Scientist: The target is a Bacillota protein annotated as 50S ribosomal protein L7: MNETQRKVLLLLGLARKARKLEIGEEPCGIACRSGKAKLLLIAHDAGDHTFRRARSYCRAGKPPYLCVPFTKDELGDALGCNACALCAILDAPFAKAFLEDLPELAQQHEEILQELTRQTARVQKRRQEEKAHRKNVRFGKK

The starting design is a nanobody: QVQLVESGGGLVQVGGSLRLSCVVSGSIFSSAFIGWYRQAPGKRREMVADIFSAGYIFYAGSVKGRFTISRDNAKKTSYLQMNNVKPEDTGVYYCRLRSQGIYWGQGTQVTVSS

With each chain numbered sequentially, how does it sit?

Colleague: The binder's Phe33, in CDR1, lies against the target's His44, Cys67, Val68 and Pro69. CDR2 reaches target His44, Pro69 and the helix carrying Glu104, while CDR3 covers target Asp48, Phe51 and Tyr65. All structures and outcomes here are computed, not measured in the lab.

Scientist: The first trial is R98M+I102L, in CDR3. What happens?

Colleague: Arg98 salt-bridges to target Asp48, hydrogen-bonds to the backbone of Ala46 and rests on Phe51 and Cys67. Ile102 contacts target Asp48 and Phe51. The variant is predicted to bind far more weakly and has no reliable pose. Losing the salt bridge may be responsible.

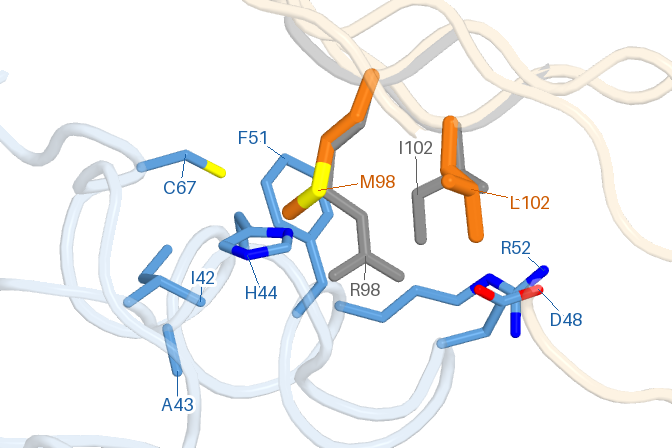
R98M+I102L overlaid on the earlier pose near target Asp48 and Phe51, with old side chains gray, new ones orange and target residues blue. Only one of the repeated predictions is pictured each time, with dashes for its possible hydrogen bonds; the text goes by what most predictions agree on, which may be fewer bonds.

Scientist: What about F52V+R98H?

Colleague: This replaces the same arginine, along with Phe52, which leans on target Leu105 and Gln108. It scores far below the start, and its placement is uncertain. Both replacements are shorter and may not reach their partners.

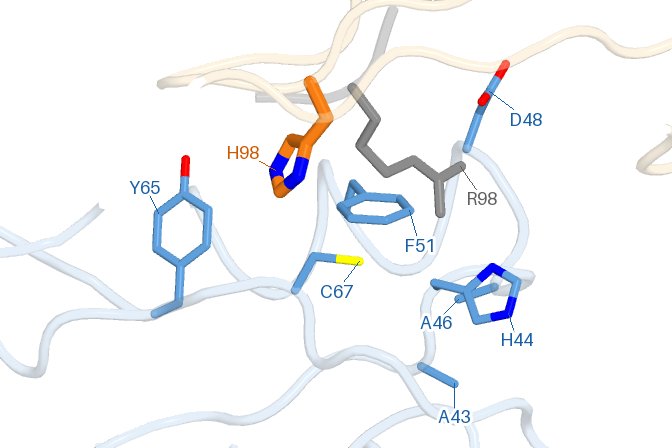
R98H near target Ala46, Asp48 and Phe51.

Scientist: And S31Y+S53R?

Colleague: Ser31 grazes target Gln108, and Ser53 hydrogen-bonds to target Glu104. The pair is predicted to be very harmful, leaving no dependable pose. Larger side chains may crowd this helix, even though arginine complements glutamate's charge.

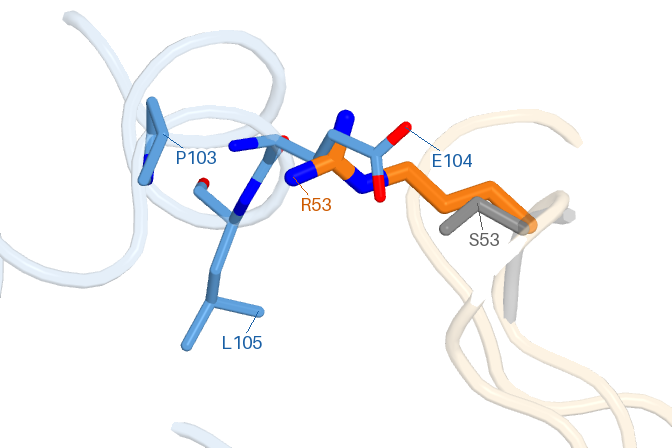
S53R overlaid on the earlier pose beside target Glu104.

Scientist: How does F58H+I102L fare?

Colleague: Phe58, in CDR2, sits against target His44 and Pro69, and Ile102 against target Asp48 and Phe51. This is expected to be a much stronger binder and becomes the best design so far. His58 hydrogen-bonds to target His44 and Glu74 and contacts Thr71, while Leu102 keeps isoleucine's partners. A ring with polar nitrogens plausibly suits this polar patch, though neither mutation is tested alone.

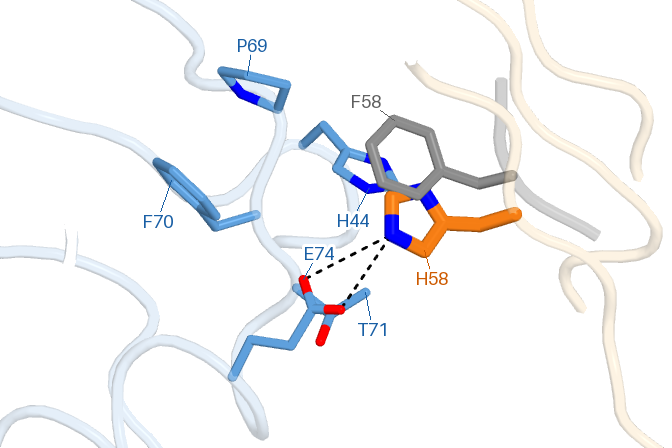
F58H among target His44, Thr71 and Glu74.

Scientist: Building on that, what does Q100E+L102P do?

Colleague: Gln100 lies along target Tyr65, making hydrogen bonds that involve the backbone, and Leu102 covers target Asp48 and Phe51. Predicted binding is far weaker, with no trustworthy pose. Proline could distort CDR3, or the added charge may fit poorly.

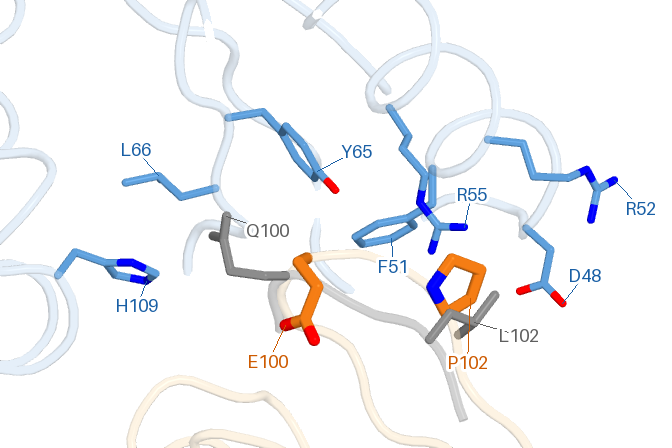
Q100E+L102P near target Phe51 and Tyr65.

Scientist: What about R96P+G101D?

Colleague: Arg96 hydrogen-bonds to the backbone of target His44, and Gly101 only brushes target Phe51 and Arg55. This scores below the best design so far. Asp101 gains a salt bridge to target Arg55, but Pro96 makes no lasting contact. The binder's Arg98 shifts to the His44 backbone and gives up target Ala46, Asp48 and Cys67, which probably outweighs the gain.

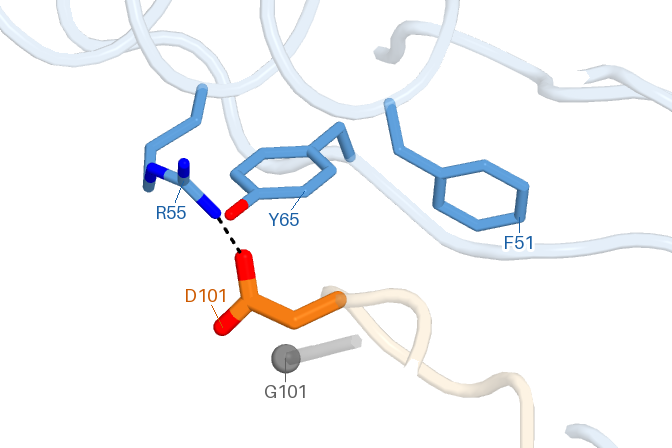
G101D near target Phe51 and Arg55.

Scientist: And S30A+L102F?

Colleague: Ser30 skims target Gln108, and Leu102 rests on target Asp48 and Phe51. The pair is predicted to be harmless, with no real gain, so it is not kept. Ala30 stays peripheral and Phe102 additionally reaches target Arg52, suggesting room for a larger hydrophobic group.

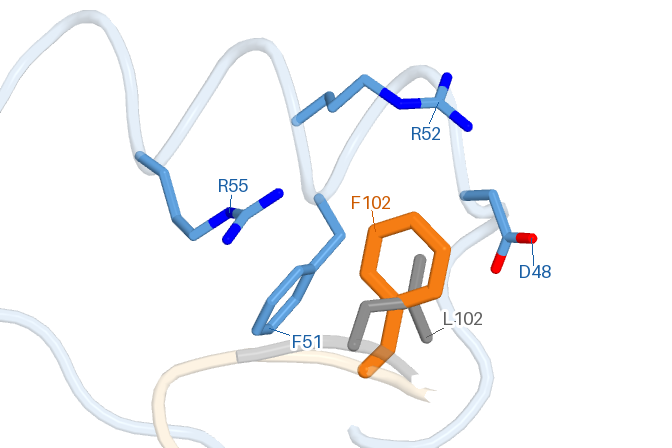
L102F beside target Asp48, Phe51 and Arg52.

Scientist: How does F52L+Y56Q turn out?

Colleague: Phe52 now contacts target Glu104, Leu105 and Gln108, and Tyr56 lies on target Gln5 and Pro69. The variant is expected to be a much weaker binder. Leu52 moves to target His44 and Pro69, and Gln56 hardly reaches tyrosine's partners. The binder's Ser53 and His58 lose their hydrogen bonds to target Glu104 and Glu74, so the rings may help position CDR2.

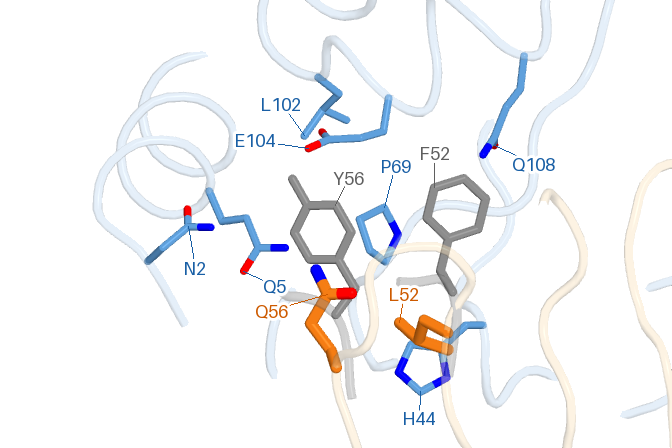
F52L+Y56Q near target Gln5, Pro69 and Glu104.

Scientist: What of S30Y+S99T?

Colleague: Both serines make only glancing contact, Ser30 with target Gln108 and Ser99 with target Phe51, Tyr65 and Cys67. The pair is predicted to be harmful. The replacements remain marginal, with Thr99 brushing target His109 instead of Tyr65, and the contacts don't explain the drop.

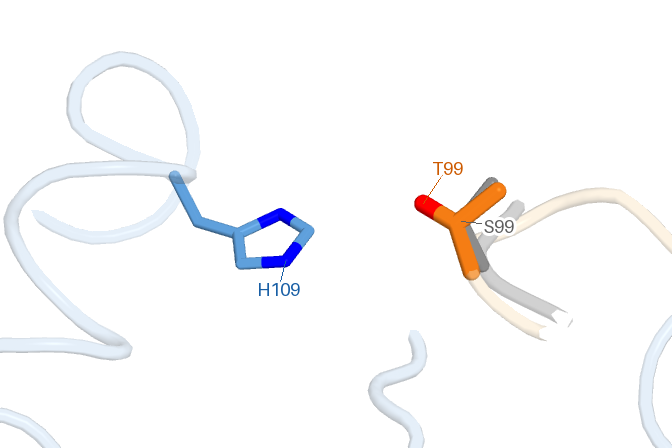
S99T near target His109.

Scientist: Next is F33Y+R98I. What happens?

Colleague: Phe33 occupies the patch from target His44 to Pro69, and Arg98 holds target Asp48 and Ala46. This scores far below the best design so far, without a credible pose. The added hydroxyl may lack room, and isoleucine cannot form a salt bridge.

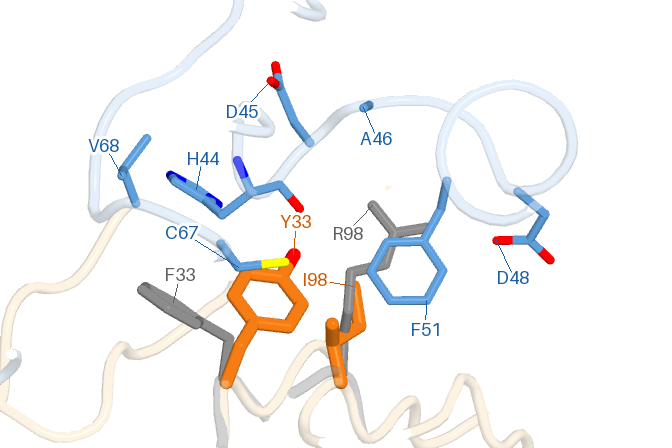
F33Y+R98I overlaid on the earlier pose near target His44, Asp48 and Cys67.

Scientist: And R96L+G101S?

Colleague: Arg96 bonds to the target's His44 backbone, while Gly101 grazes target Phe51 and Arg55. The design is predicted to bind much more weakly and finds no clear pose. Leucine's side chain cannot make that hydrogen bond, and serine may restrict the loop.

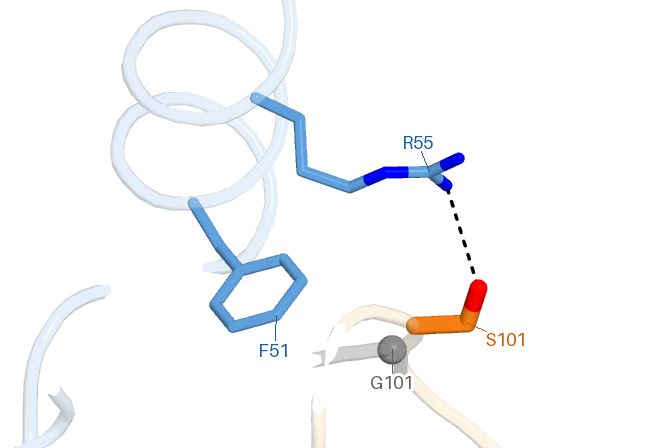
G101S near target Phe51 and Arg55.

Scientist: What does F33V+L102I do?

Colleague: Phe33 spans target His44, Cys67, Val68 and Pro69, and Leu102 meets target Asp48 and Phe51. The change is predicted to be very harmful. Ile102 keeps those contacts and adds target Arg52, but Val33 scarcely reaches Cys67. The binder's Phe52 moves onto the vacated patch, and both it and Ser53 let go of target Glu104. Valine seems too small to fill the space.

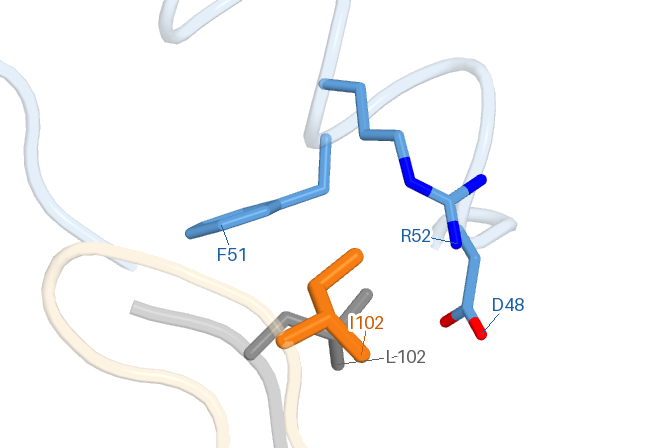
L102I beside target Asp48, Phe51 and Arg52.

Scientist: How about G55P+G101R?

Colleague: Gly55 lightly touches target Asn2 and Gln5, as Gly101 does target Phe51 and Arg55. A much weaker binder is expected. Pro55 gains a backbone hydrogen bond to target Asn2, but Arg101 finds no steady partner. The binder's His58 loses target His44, and Gln100 loses its backbone bond to target Tyr65. Replacing flexible glycines may reshape the loops here.

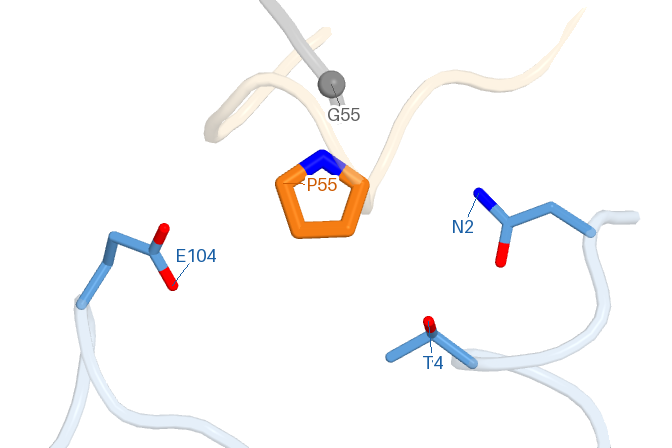
G55P near target Asn2, Thr4 and Glu104.

Scientist: And F33N+Q100E?

Colleague: Phe33 covers the patch around target Cys67, and Gln100 bonds to target Tyr65. The variant scores far below the best design so far, with its pose unresolved. Small, polar asparagine probably suits that largely nonpolar patch poorly, though Glu100 may contribute.

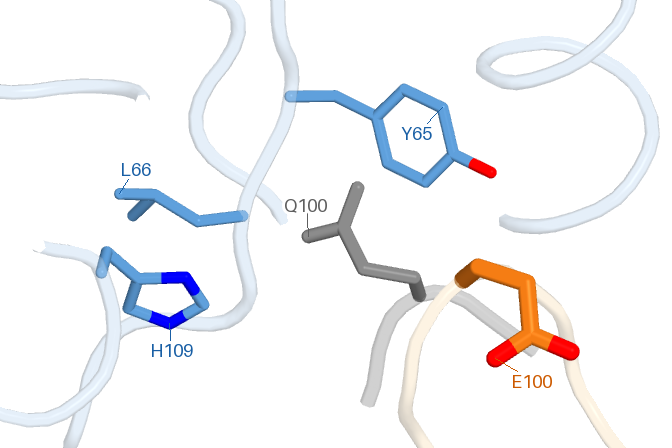
Q100E near target Tyr65, Leu66 and His109.

Scientist: What happens with G55R+R98M?

Colleague: Gly55 sits just at the edge of target Asn2 and Gln5. Arg98 engages target Ala46, Asp48, Phe51 and Cys67. This is predicted to bind far more tightly and becomes the best design so far. The binder's Arg55 makes a backbone hydrogen bond to target Asn2 and lies against Glu104. Met98 nestles among target Ile42, His44, Phe51 and Cys67, while the binder's Arg96 takes over the bonds to Ala46 and Asp48. Gln100 loses its bond to the target's Tyr65 backbone.

Methionine may fill a hydrophobic site while the neighboring arginine supplies the charge. R98M also appears in the much weaker first trial, without His58 or the binder's Arg55, so its effect seems to depend on context.

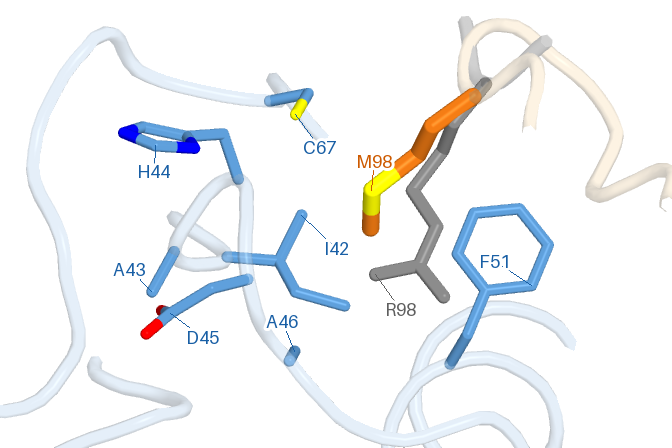
R98M among target Ile42, His44, Phe51 and Cys67.

Scientist: From there, what does F33L+H58D do?

Colleague: Phe33 still covers target His44, Cys67, Val68 and Pro69, and His58 rests on target His44 and Thr71. The pair is predicted to be very harmful, and no pose is convincing. Leucine lacks the flat ring, and aspartate may be repelled by target Glu74.

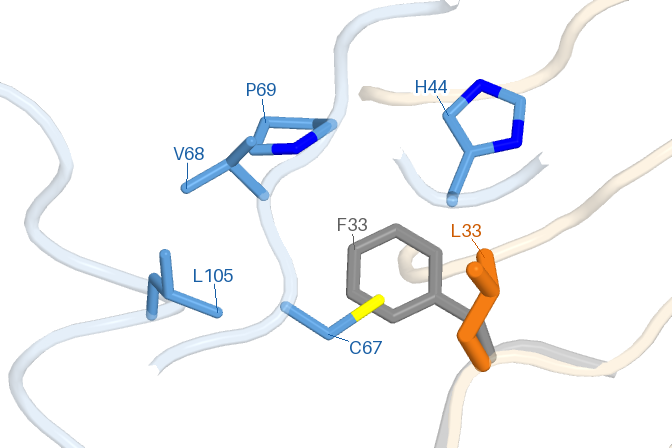
F33L overlaid on the earlier pose near target His44, Cys67 and Pro69.

Scientist: And F33I+R96Y?

Colleague: Phe33 holds that same patch, while Arg96 now bonds to the target's His44 and Ala46 backbone and salt-bridges to Asp48. Predicted binding is far weaker, with no reliable placement. Removing both the central ring and the charge partner is the likely cause.

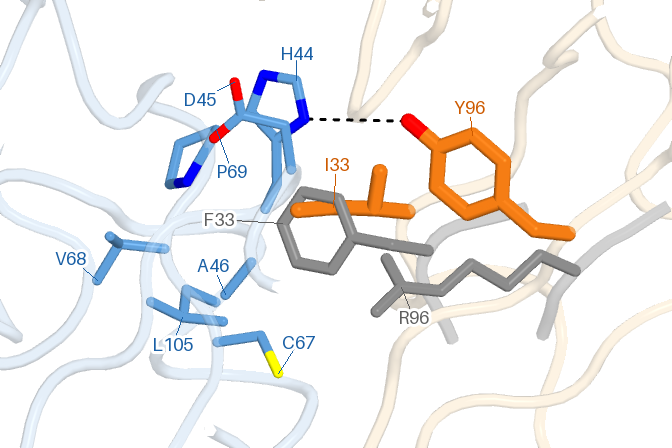
F33I+R96Y near target His44, Ala46 and Cys67.

Scientist: Which design is best overall?

Colleague: The one carrying G55R+F58H+R98M+I102L, which scores far above the start and has a confidently predicted interface: QVQLVESGGGLVQVGGSLRLSCVVSGSIFSSAFIGWYRQAPGKRREMVADIFSARYIHYAGSVKGRFTISRDNAKKTSYLQMNNVKPEDTGVYYCRLMSQGLYWGQGTQVTVSS

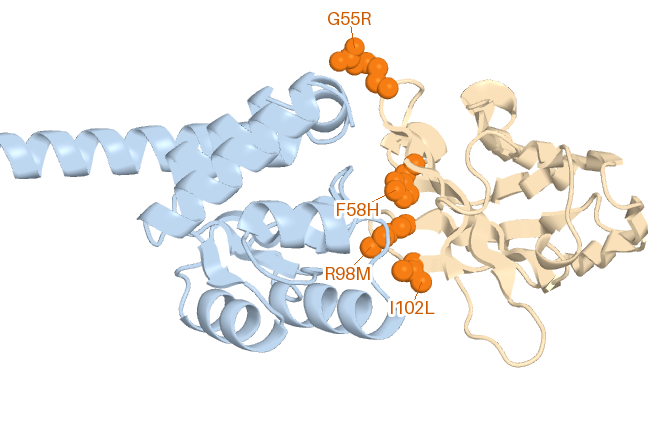
The final complex, with the target pale blue, the binder pale orange and the changed side chains as orange spheres.

Scientist: So what does this target want from a binder?

Colleague: The predictions favor phenylalanine at binder position 33, over target His44, Cys67, Val68 and Pro69, and arginine at 96, facing Asp48 and the nearby backbone. Methionine at 98 suits the site by target Ile42 and Phe51 when Arg96 takes over the salt bridge, and position 102 accepts leucine or phenylalanine.

In CDR2, they favor aromatic rings at 52 and 56, serine at 53 and arginine at 55 beside target Glu104, and histidine at 58 against target His44 and Thr71. They argue against replacing Phe33 or Arg96, introducing proline into these loops, or placing acidic residues at 58 or 100. Since every mutation comes paired with another, each single preference remains an inference.